Q: The target is a VWFA domain-containing protein from the Terrabacteria group: MDNLEPKGNILPIYFVADESGSMGPDIDHLNQGLMSLLEEIQLQPFAASNVRFSIIGFDEEARLYLTNADLRYIDTMPTLVARTTTYFSTAFELLTLQIPDDIAALKAEGYRVNRPAVFLLTDGYPMPDDPWQQALQALMALPGHPNILAFGIGDADPATIAEMASRQNFAFKAAEGADTGKMLAEFMSSLTQSVISSGSAVANGQPQLLPEIPDDFLSIDVDEV

The starting minibinder is: DDDDDEEELEELEEQLQRLVQFYADQERELEEEEDEDDSSGGGGDDDDDRERRRQRRRWIAVIRYIVFEAFYNQIMNDIEFVRRRRQRRQQ

In silico complex, binder last:
Amino acid sequence: MDNLEPKGNILPIYFVADESGSMGPDIDHLNQGLMSLLEEIQLQPFAASNVRFSIIGFDEEARLYLTNADLRYIDTMPTLVARTTTYFSTAFELLTLQIPDDIAALKAEGYRVNRPAVFLLTDGYPMPDDPWQQALQALMALPGHPNILAFGIGDADPATIAEMASRQNFAFKAAEGADTGKMLAEFMSSLTQSVISSGSAVANGQPQLLPEIPDDFLSIDVDEV
Amino acid sequence: DDDDDEEELEELEEQLQRLVQFYADQERELEEEEDEDDSSGGGGDDDDDRERRRQRRRWIAVIRYIVFEAFYNQIMNDIEFVRRRRQRRQQ
Repeated sequence: MDNLEPKGNILPIYFVADESGSMGPDIDHLNQGLMSLLEEIQLQPFAASNVRFSIIGFDEEARLYLTNADLRYIDTMPTLVARTTTYFSTAFELLTLQIPDDIAALKAEGYRVNRPAVFLLTDGYPMPDDPWQQALQALMALPGHPNILAFGIGDADPATIAEMASRQNFAFKAAEGADTGKMLAEFMSSLTQSVISSGSAVANGQPQLLPEIPDDFLSIDVDEV
Repeated sequence: DDDDDEEELEELEEQLQRLVQFYADQERELEEEEDEDDSSGGGGDDDDDRERRRQRRRWIAVIRYIVFEAFYNQIMNDIEFVRRRRQRRQQ
């Protein structure tokens, strides 16, 4: 056991997008952002080696468009499509099944796995018969439960968004009338650049005068699932 | 070997310092943007634009922290692994 060198750590990232009918224009902007992410990651393969991407769309059912993907080796992104209505429980149920399998597969390849990150995008309210709170509770009970960033646009219910986020400061609600396409592009660009730049800083930074590491960084525990 | 372990720890510590400095620089960047918005003043539609930029900075900060935490955990986990291997070899 101790004789094997670990391959490093992987951050699993799950884009979970509401595919309800009202999401039509927002889905198009998300699709454009996903294409841009693919293009940028492929230009920076060192940084891309530390992340894996999954794409889930949901309406009355959840669909896994991309699973645990290393974007260095795929040719195109899938295309999400606006569909019918919003049942969050379907997305949470799919994540509950998929996350443990993805973590197990990565560990079998010799990786250590960081706590997954879920980026949830929606413009809707839960249907009255949607058992989403129970499904969310089951998801968050997993040993490998994700961090959930919840983005509400349009008519999304702020209280629902706040409950779905894994921490209070991970809930975001766009103002009515906000340019959702610009917001999604900035979101995707920030994620892309954070991954690329953090990988580059680790590999290629020039030494400067050694700064004092702030005390709050020294308290960060290893969060491995 | 012990010499290999010590060299590996030095490299990992340098990686950690570069990552932490990079993240601190990114935080300073957002703080400078916030200060510029607070000092520019305005009314009416400018307040709506300022709120939109504030929400954007908030998103960016959280995304950057999650990615930073993943890389930080990677390096710290590697340091702990090498330290445990080194301790076993010294026994």

A: Every structure and binding outcome here is computed rather than measured.

Q: In the model, does the binder mutation pair Arg58Gln/Asn77Ser tighten or loosen the complex?

A: Neither; the modelled complex is about as tight, so the start remains the current lead. Gln58 still touches target Phe172 but loses arginine's hydrogen bond to the Ala171 backbone. Ser77 gives up target Val222 and Glu224 while hydrogen-bonding to Arg112, so losses and gains may cancel.

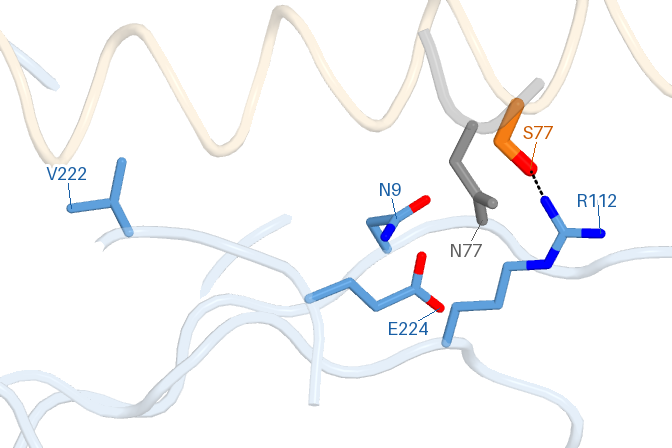
Asn77Ser near Arg112, Val222 and Glu224, with the old side chain gray, the new one orange and target residues blue. Here and below, any dashes link polar atoms that lie close in one sampled model; a bond that most other predictions lack is treated as absent in the text.

Q: Could Ile66Arg give the binder a tighter predicted hold?

A: No, a far looser one, and it is dropped. Ile66, on the binder's second helix, lies against target Leu149 and Phe170. The arginine design cannot be placed reliably, plausibly because this greasy patch resists burying a charge.

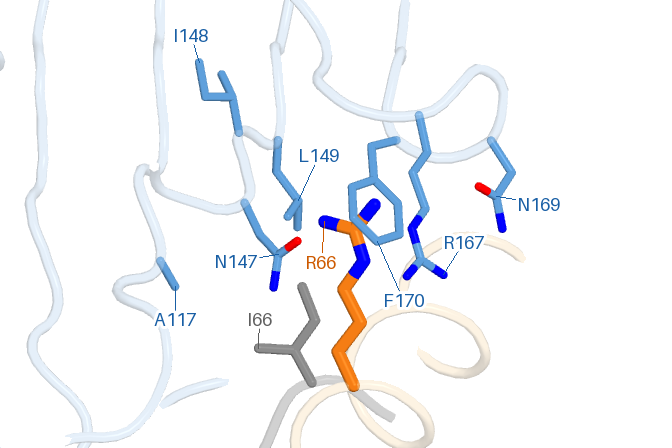
Ile66Arg laid onto the earlier pose, near target Leu149 and Phe170.

Q: Is predicted binding better after Phe22Leu, or not?

A: Better, yes, and this becomes the current lead. On the first helix, Leu22 keeps target Ser197 and releases Ala201. Binder Leu19 now reaches target Ser198 and binder Phe71 reaches Val202, though a hydrogen bond from binder Arg18 disappears. The smaller side chain may let its neighbors settle closer.

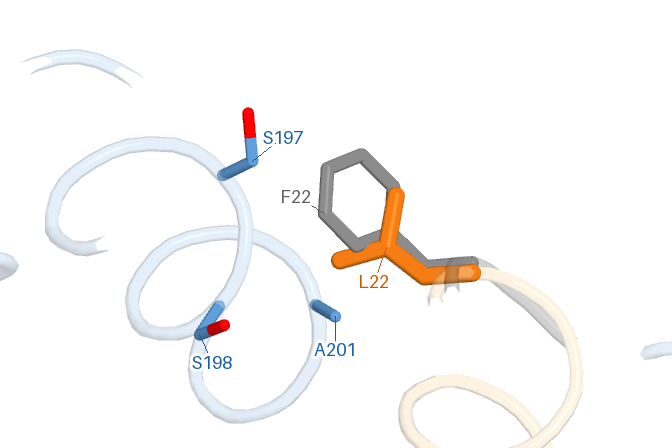
Phe22Leu beside target Ser197, Ser198 and Ala201.

Q: Does Ile66Tyr undermine the current lead's modelled binding?

A: Yes, it undermines it and is set aside. The ring leaves target Leu11 and Leu149 for Ala117, Ile220, Val222 and a hydrogen bond with Asn147. The binder shifts, and its first helix loses contacts with target Pro211, Ile213 and Phe217, which may outweigh the gains.

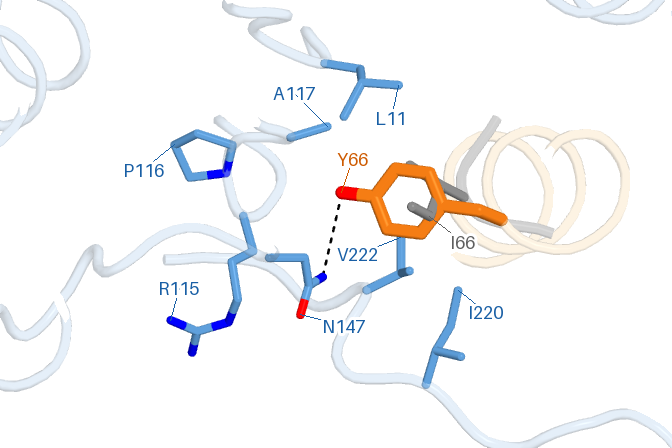
Ile66Tyr among target Ala117, Asn147, Ile220 and Val222.

Q: Sort Trp59Tyr/Phe81Tyr by prediction: stronger binder, weaker binder, or no change.

A: Essentially no change, so the current lead stays. Tyr59 loses target Glu186 but keeps the aromatic cluster of Phe151, Phe172 and Phe187, suggesting tryptophan's full bulk is unnecessary. Tyr81 lets go of target Leu4, Glu5 and Pro6.

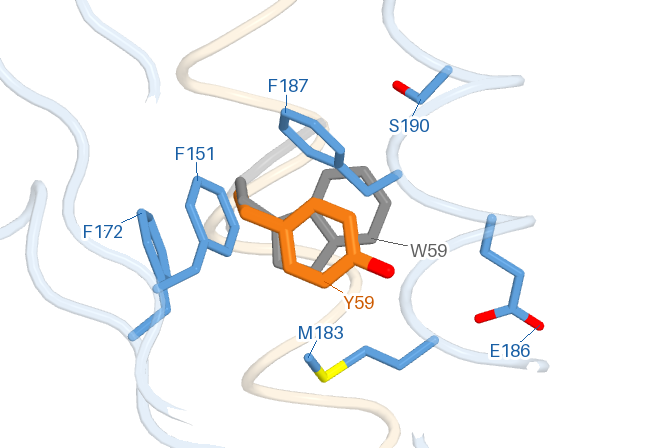
Trp59Tyr against target Phe151, Phe172 and Phe187.

Q: Does Glu69Pro/Gln74Leu make a better or a worse predicted binder?

A: A much worse one, with no dependable placement, and it is discarded. Glu69 had hydrogen-bonded to the target's Asp223 backbone, and Gln74 to Asn50. Neither replacement side chain can do that, and proline tends to break helices. Either mutation could be responsible.

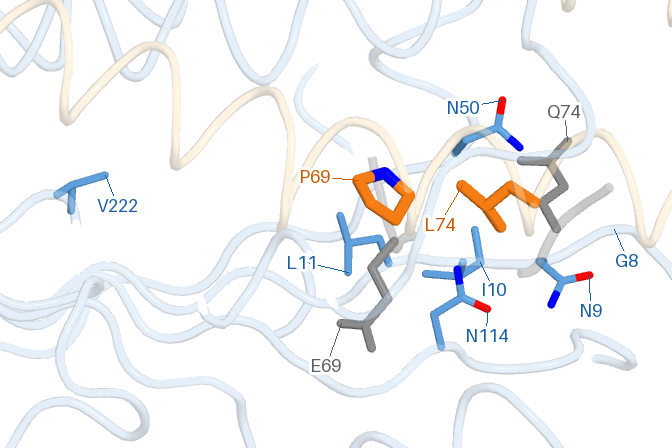
Glu69Pro/Gln74Leu, with target Asn9, Asn50 and Val222 nearby.

Q: Does Trp59Met/Val67Phe tighten or loosen the modelled complex?

A: It tightens it, and both carry forward. Met59 keeps tryptophan's partners. Val67 touched only target Ser194 and Val195, whereas Phe67 also reaches Leu11, Ile13, Phe119, Leu191 and Ser198 as the binder shifts. Filling that hydrophobic pocket is a likely explanation, though neither mutation appears alone.

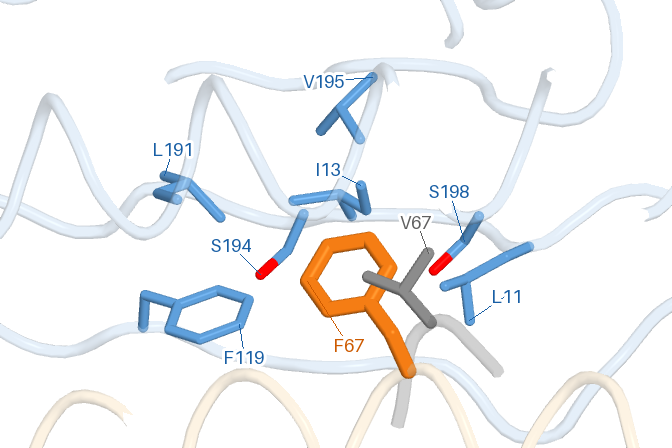
Val67Phe among target Leu11, Ile13, Phe119 and Leu191.

Q: Could Val62Tyr/Tyr72Met give a tighter hold in the model?

A: No, a far looser hold, so neither is kept. Tyr62 trades target Phe170 and Phe172 for Asn169, while Met72 picks up Ile220. The binder moves, and its Arg58 loses hydrogen bonds to the target backbone. The rigid ring may fit poorly at position 62.

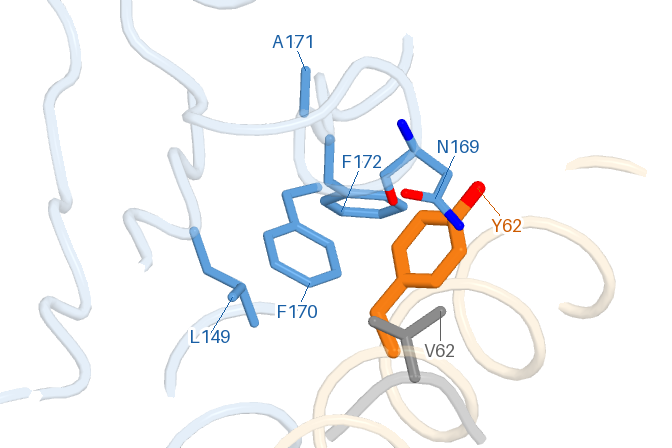
Val62Tyr near target Asn169, Phe170 and Phe172.

Q: Is binding expected to be better after Leu19Val?

A: Not better; about the same, and the current lead stands. Both side chains only graze target Ala201 and Val202, so shortening probably sacrifices little. Binder Phe67 loses target Phe119 without evident cost.

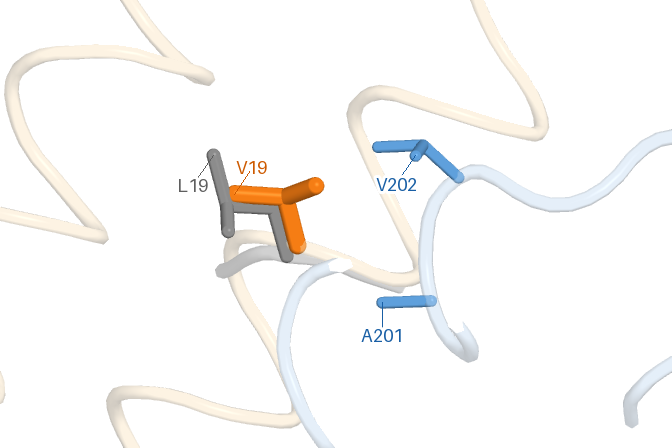
Leu19Val beside target Ala201 and Val202.

Q: Does Arg52Phe/Ile66Tyr undermine what the current lead does well in the predictions?

A: No, it builds on it and takes over. Phe52 replaces a positive charge near target Lys182 with a ring against Lys182 and Met183, presumably relieving repulsion. The pose shifts, and Tyr66 keeps target Phe119, Leu149 and Phe170 while adding Ala117 and Asn147.

Earlier, Ile66Tyr alone weakened predicted binding and left Leu149. Its surroundings now include Met59 and Phe67, so either it fits this setting better or Phe52 compensates for it.

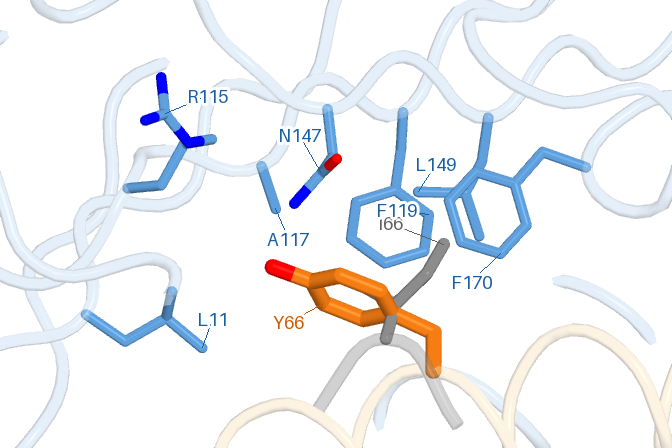
Ile66Tyr among target Ala117, Phe119, Asn147, Leu149 and Phe170.

Q: Where does the model put Asp4Glu/Val62Met: stronger, weaker, or no change?

A: Stronger, and it becomes the current lead. Val62 touched only target Phe170, while Met62 also spans Phe151, Asn169, Ala171 and Phe172. A flexible chain may follow this surface where tyrosine could not. Position 4 has no lasting target contact either way, making methionine the likelier contributor.

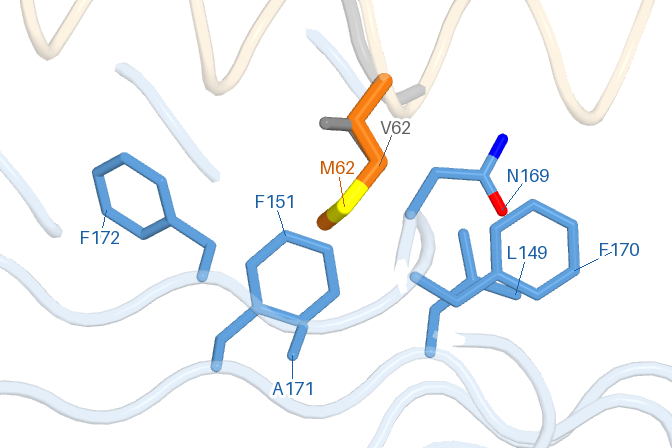
Val62Met against target Phe151, Phe170 and Phe172.

Q: Is Glu10Arg/Gln74Asn predicted to make a better or a worse binder?

A: A worse binder, and it is dropped. Position 10 stays clear of the target. The shorter Asn74 still touches target Asn9 and hydrogen-bonds to Asn114, but lies less closely against the latter. Binder Glu69 also loses its salt bridge to target Arg167, which may contribute.

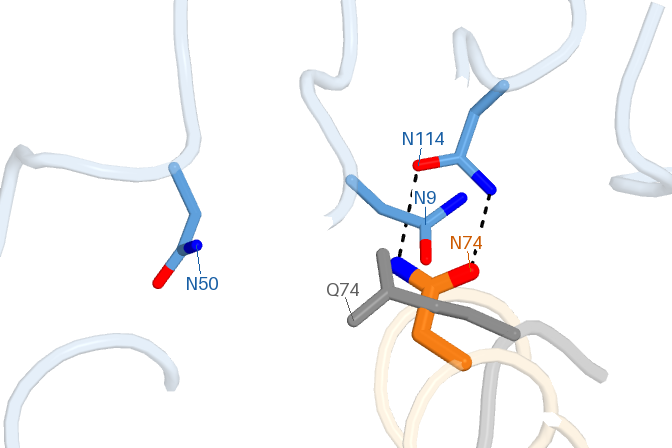
Gln74Asn near target Asn9, Asn50 and Asn114.

Q: Does Arg56Tyr/Ala70Tyr tighten or loosen the computed complex?

A: It loosens it greatly, so the current lead stays. Tyr56 exchanges a salt bridge with target Glu186 for backbone hydrogen bonds to Lys182 and Met183. Ala70 only brushed target Leu11 and Asn114; Tyr70 presses against both and Val222. Binder Phe52 and Met62 lose contacts, so the added bulk may disturb the fit.

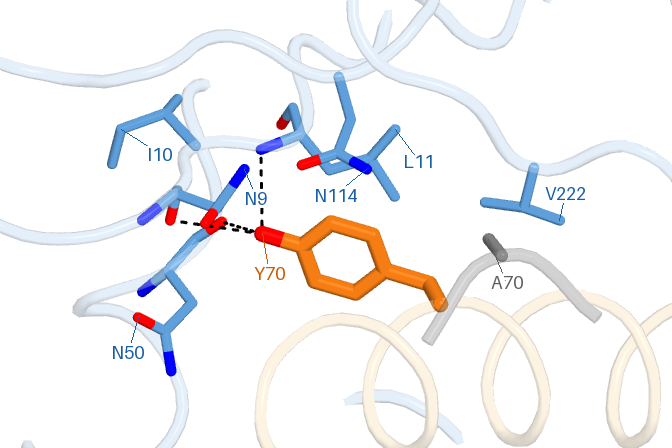
Ala70Tyr beside target Leu11, Asn114 and Val222.

Q: Could Leu16Pro/Leu19Ile tighten the predicted hold?

A: No, the hold is looser, and neither is kept. Ile19 adds target Val202 to Ala201, and position 16 has no stable target contact before or after. Binder Arg18 loses its hydrogen bond to the target's Ala203 backbone, perhaps because proline distorts the first helix.

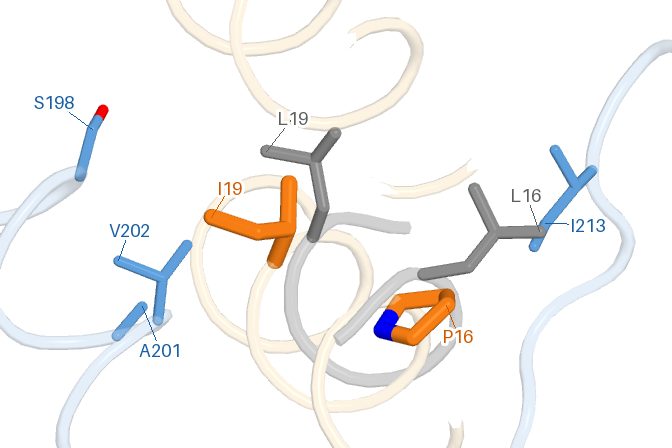
Leu16Pro/Leu19Ile near target Ala201, Val202 and Ile213.

Q: Is modelled binding better after Glu10Arg/Glu13Gln?

A: Not better; roughly unchanged, leaving the current lead in place. Neither position engages the target, before or after. Since Arg10 is tolerated here, Gln74Asn looks the likelier cause of the earlier pair's decline.

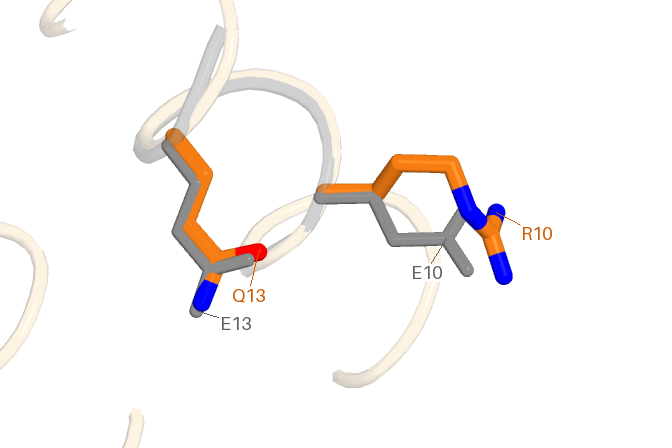
Glu10Arg/Glu13Gln, with no target residue close enough to draw.

Q: Does Phe52Tyr/Glu69Leu undermine the current lead's predicted grip?

A: Yes, severely, and both are discarded. Tyr52 keeps target Lys182 and Met183. Leu69 finds target Ile220 and Val222 but forfeits the Arg167 salt bridge, and binder Arg18 and Gln74 lose hydrogen bonds. The missing charge is the more obvious suspect, though it is not isolated.

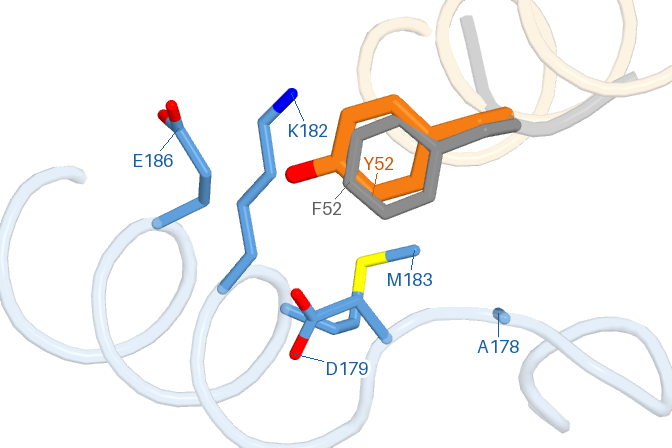
Phe52Tyr beside target Lys182 and Met183.

Q: Sort Tyr66Arg/Gln74Lys by expected binding: stronger, weaker, or no change.

A: Much weaker, with no trustworthy pose, and it is dropped. Arginine replaces the ring against target Phe119, Leu149 and Phe170, echoing Ile66Arg. Lysine replaces the glutamine that hydrogen-bonded to target Asn114, which may add to the damage.

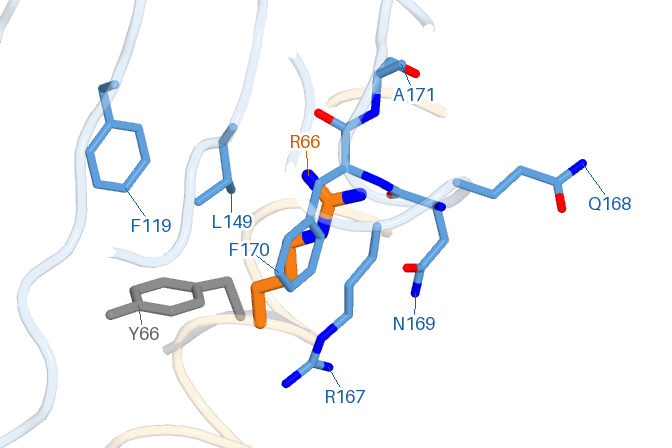
Tyr66Arg laid onto the earlier pose, near target Phe119, Leu149 and Phe170.

Q: Which design is best overall?

A: The one carrying Asp4Glu/Phe22Leu/Arg52Phe/Trp59Met/Val62Met/Ile66Tyr/Val67Phe. It is predicted to bind far better than the start, with a confidently modelled interface.

Its sequence is: DDDEDEEELEELEEQLQRLVQLYADQERELEEEEDEDDSSGGGGDDDDDREFRRQRRRMIAMIRYYFFEAFYNQIMNDIEFVRRRRQRRQQ

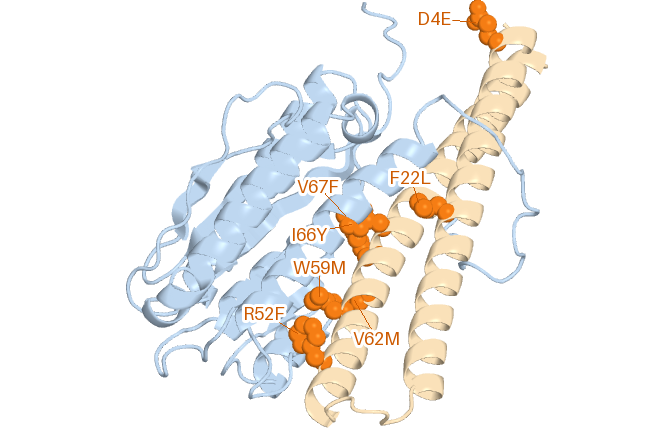
The final complex, with the target pale blue, the binder pale orange and side chains that differ from the start as orange spheres.

Q: What does this target want from a binder?

A: The predictions favor a hydrophobic face on the binder's second helix. Phe67 fills the target pocket around Ile13, Phe119 and Leu191, while Met59, Met62 and Ile63 cover the target's Phe151, Phe170, Phe172 and Phe187. Position 66 suits an uncharged residue against target Leu149, with tyrosine favored only in some settings, and Phe52 suits target Lys182 and Met183. On the first helix, leucine is preferred to phenylalanine at 22.

Around that core, they favor keeping polar partners: binder Arg56 with target Glu186, Glu69 with Arg167, Gln74 with Asn114, and Arg58 with the Ala171 backbone, although glutamine at 58 is tolerated early on.

They disfavor arginine at 66. On evidence from paired mutations only, they also argue against prolines within the helices, tyrosine at 62 or 70, and replacing Arg56, Glu69 or Gln74.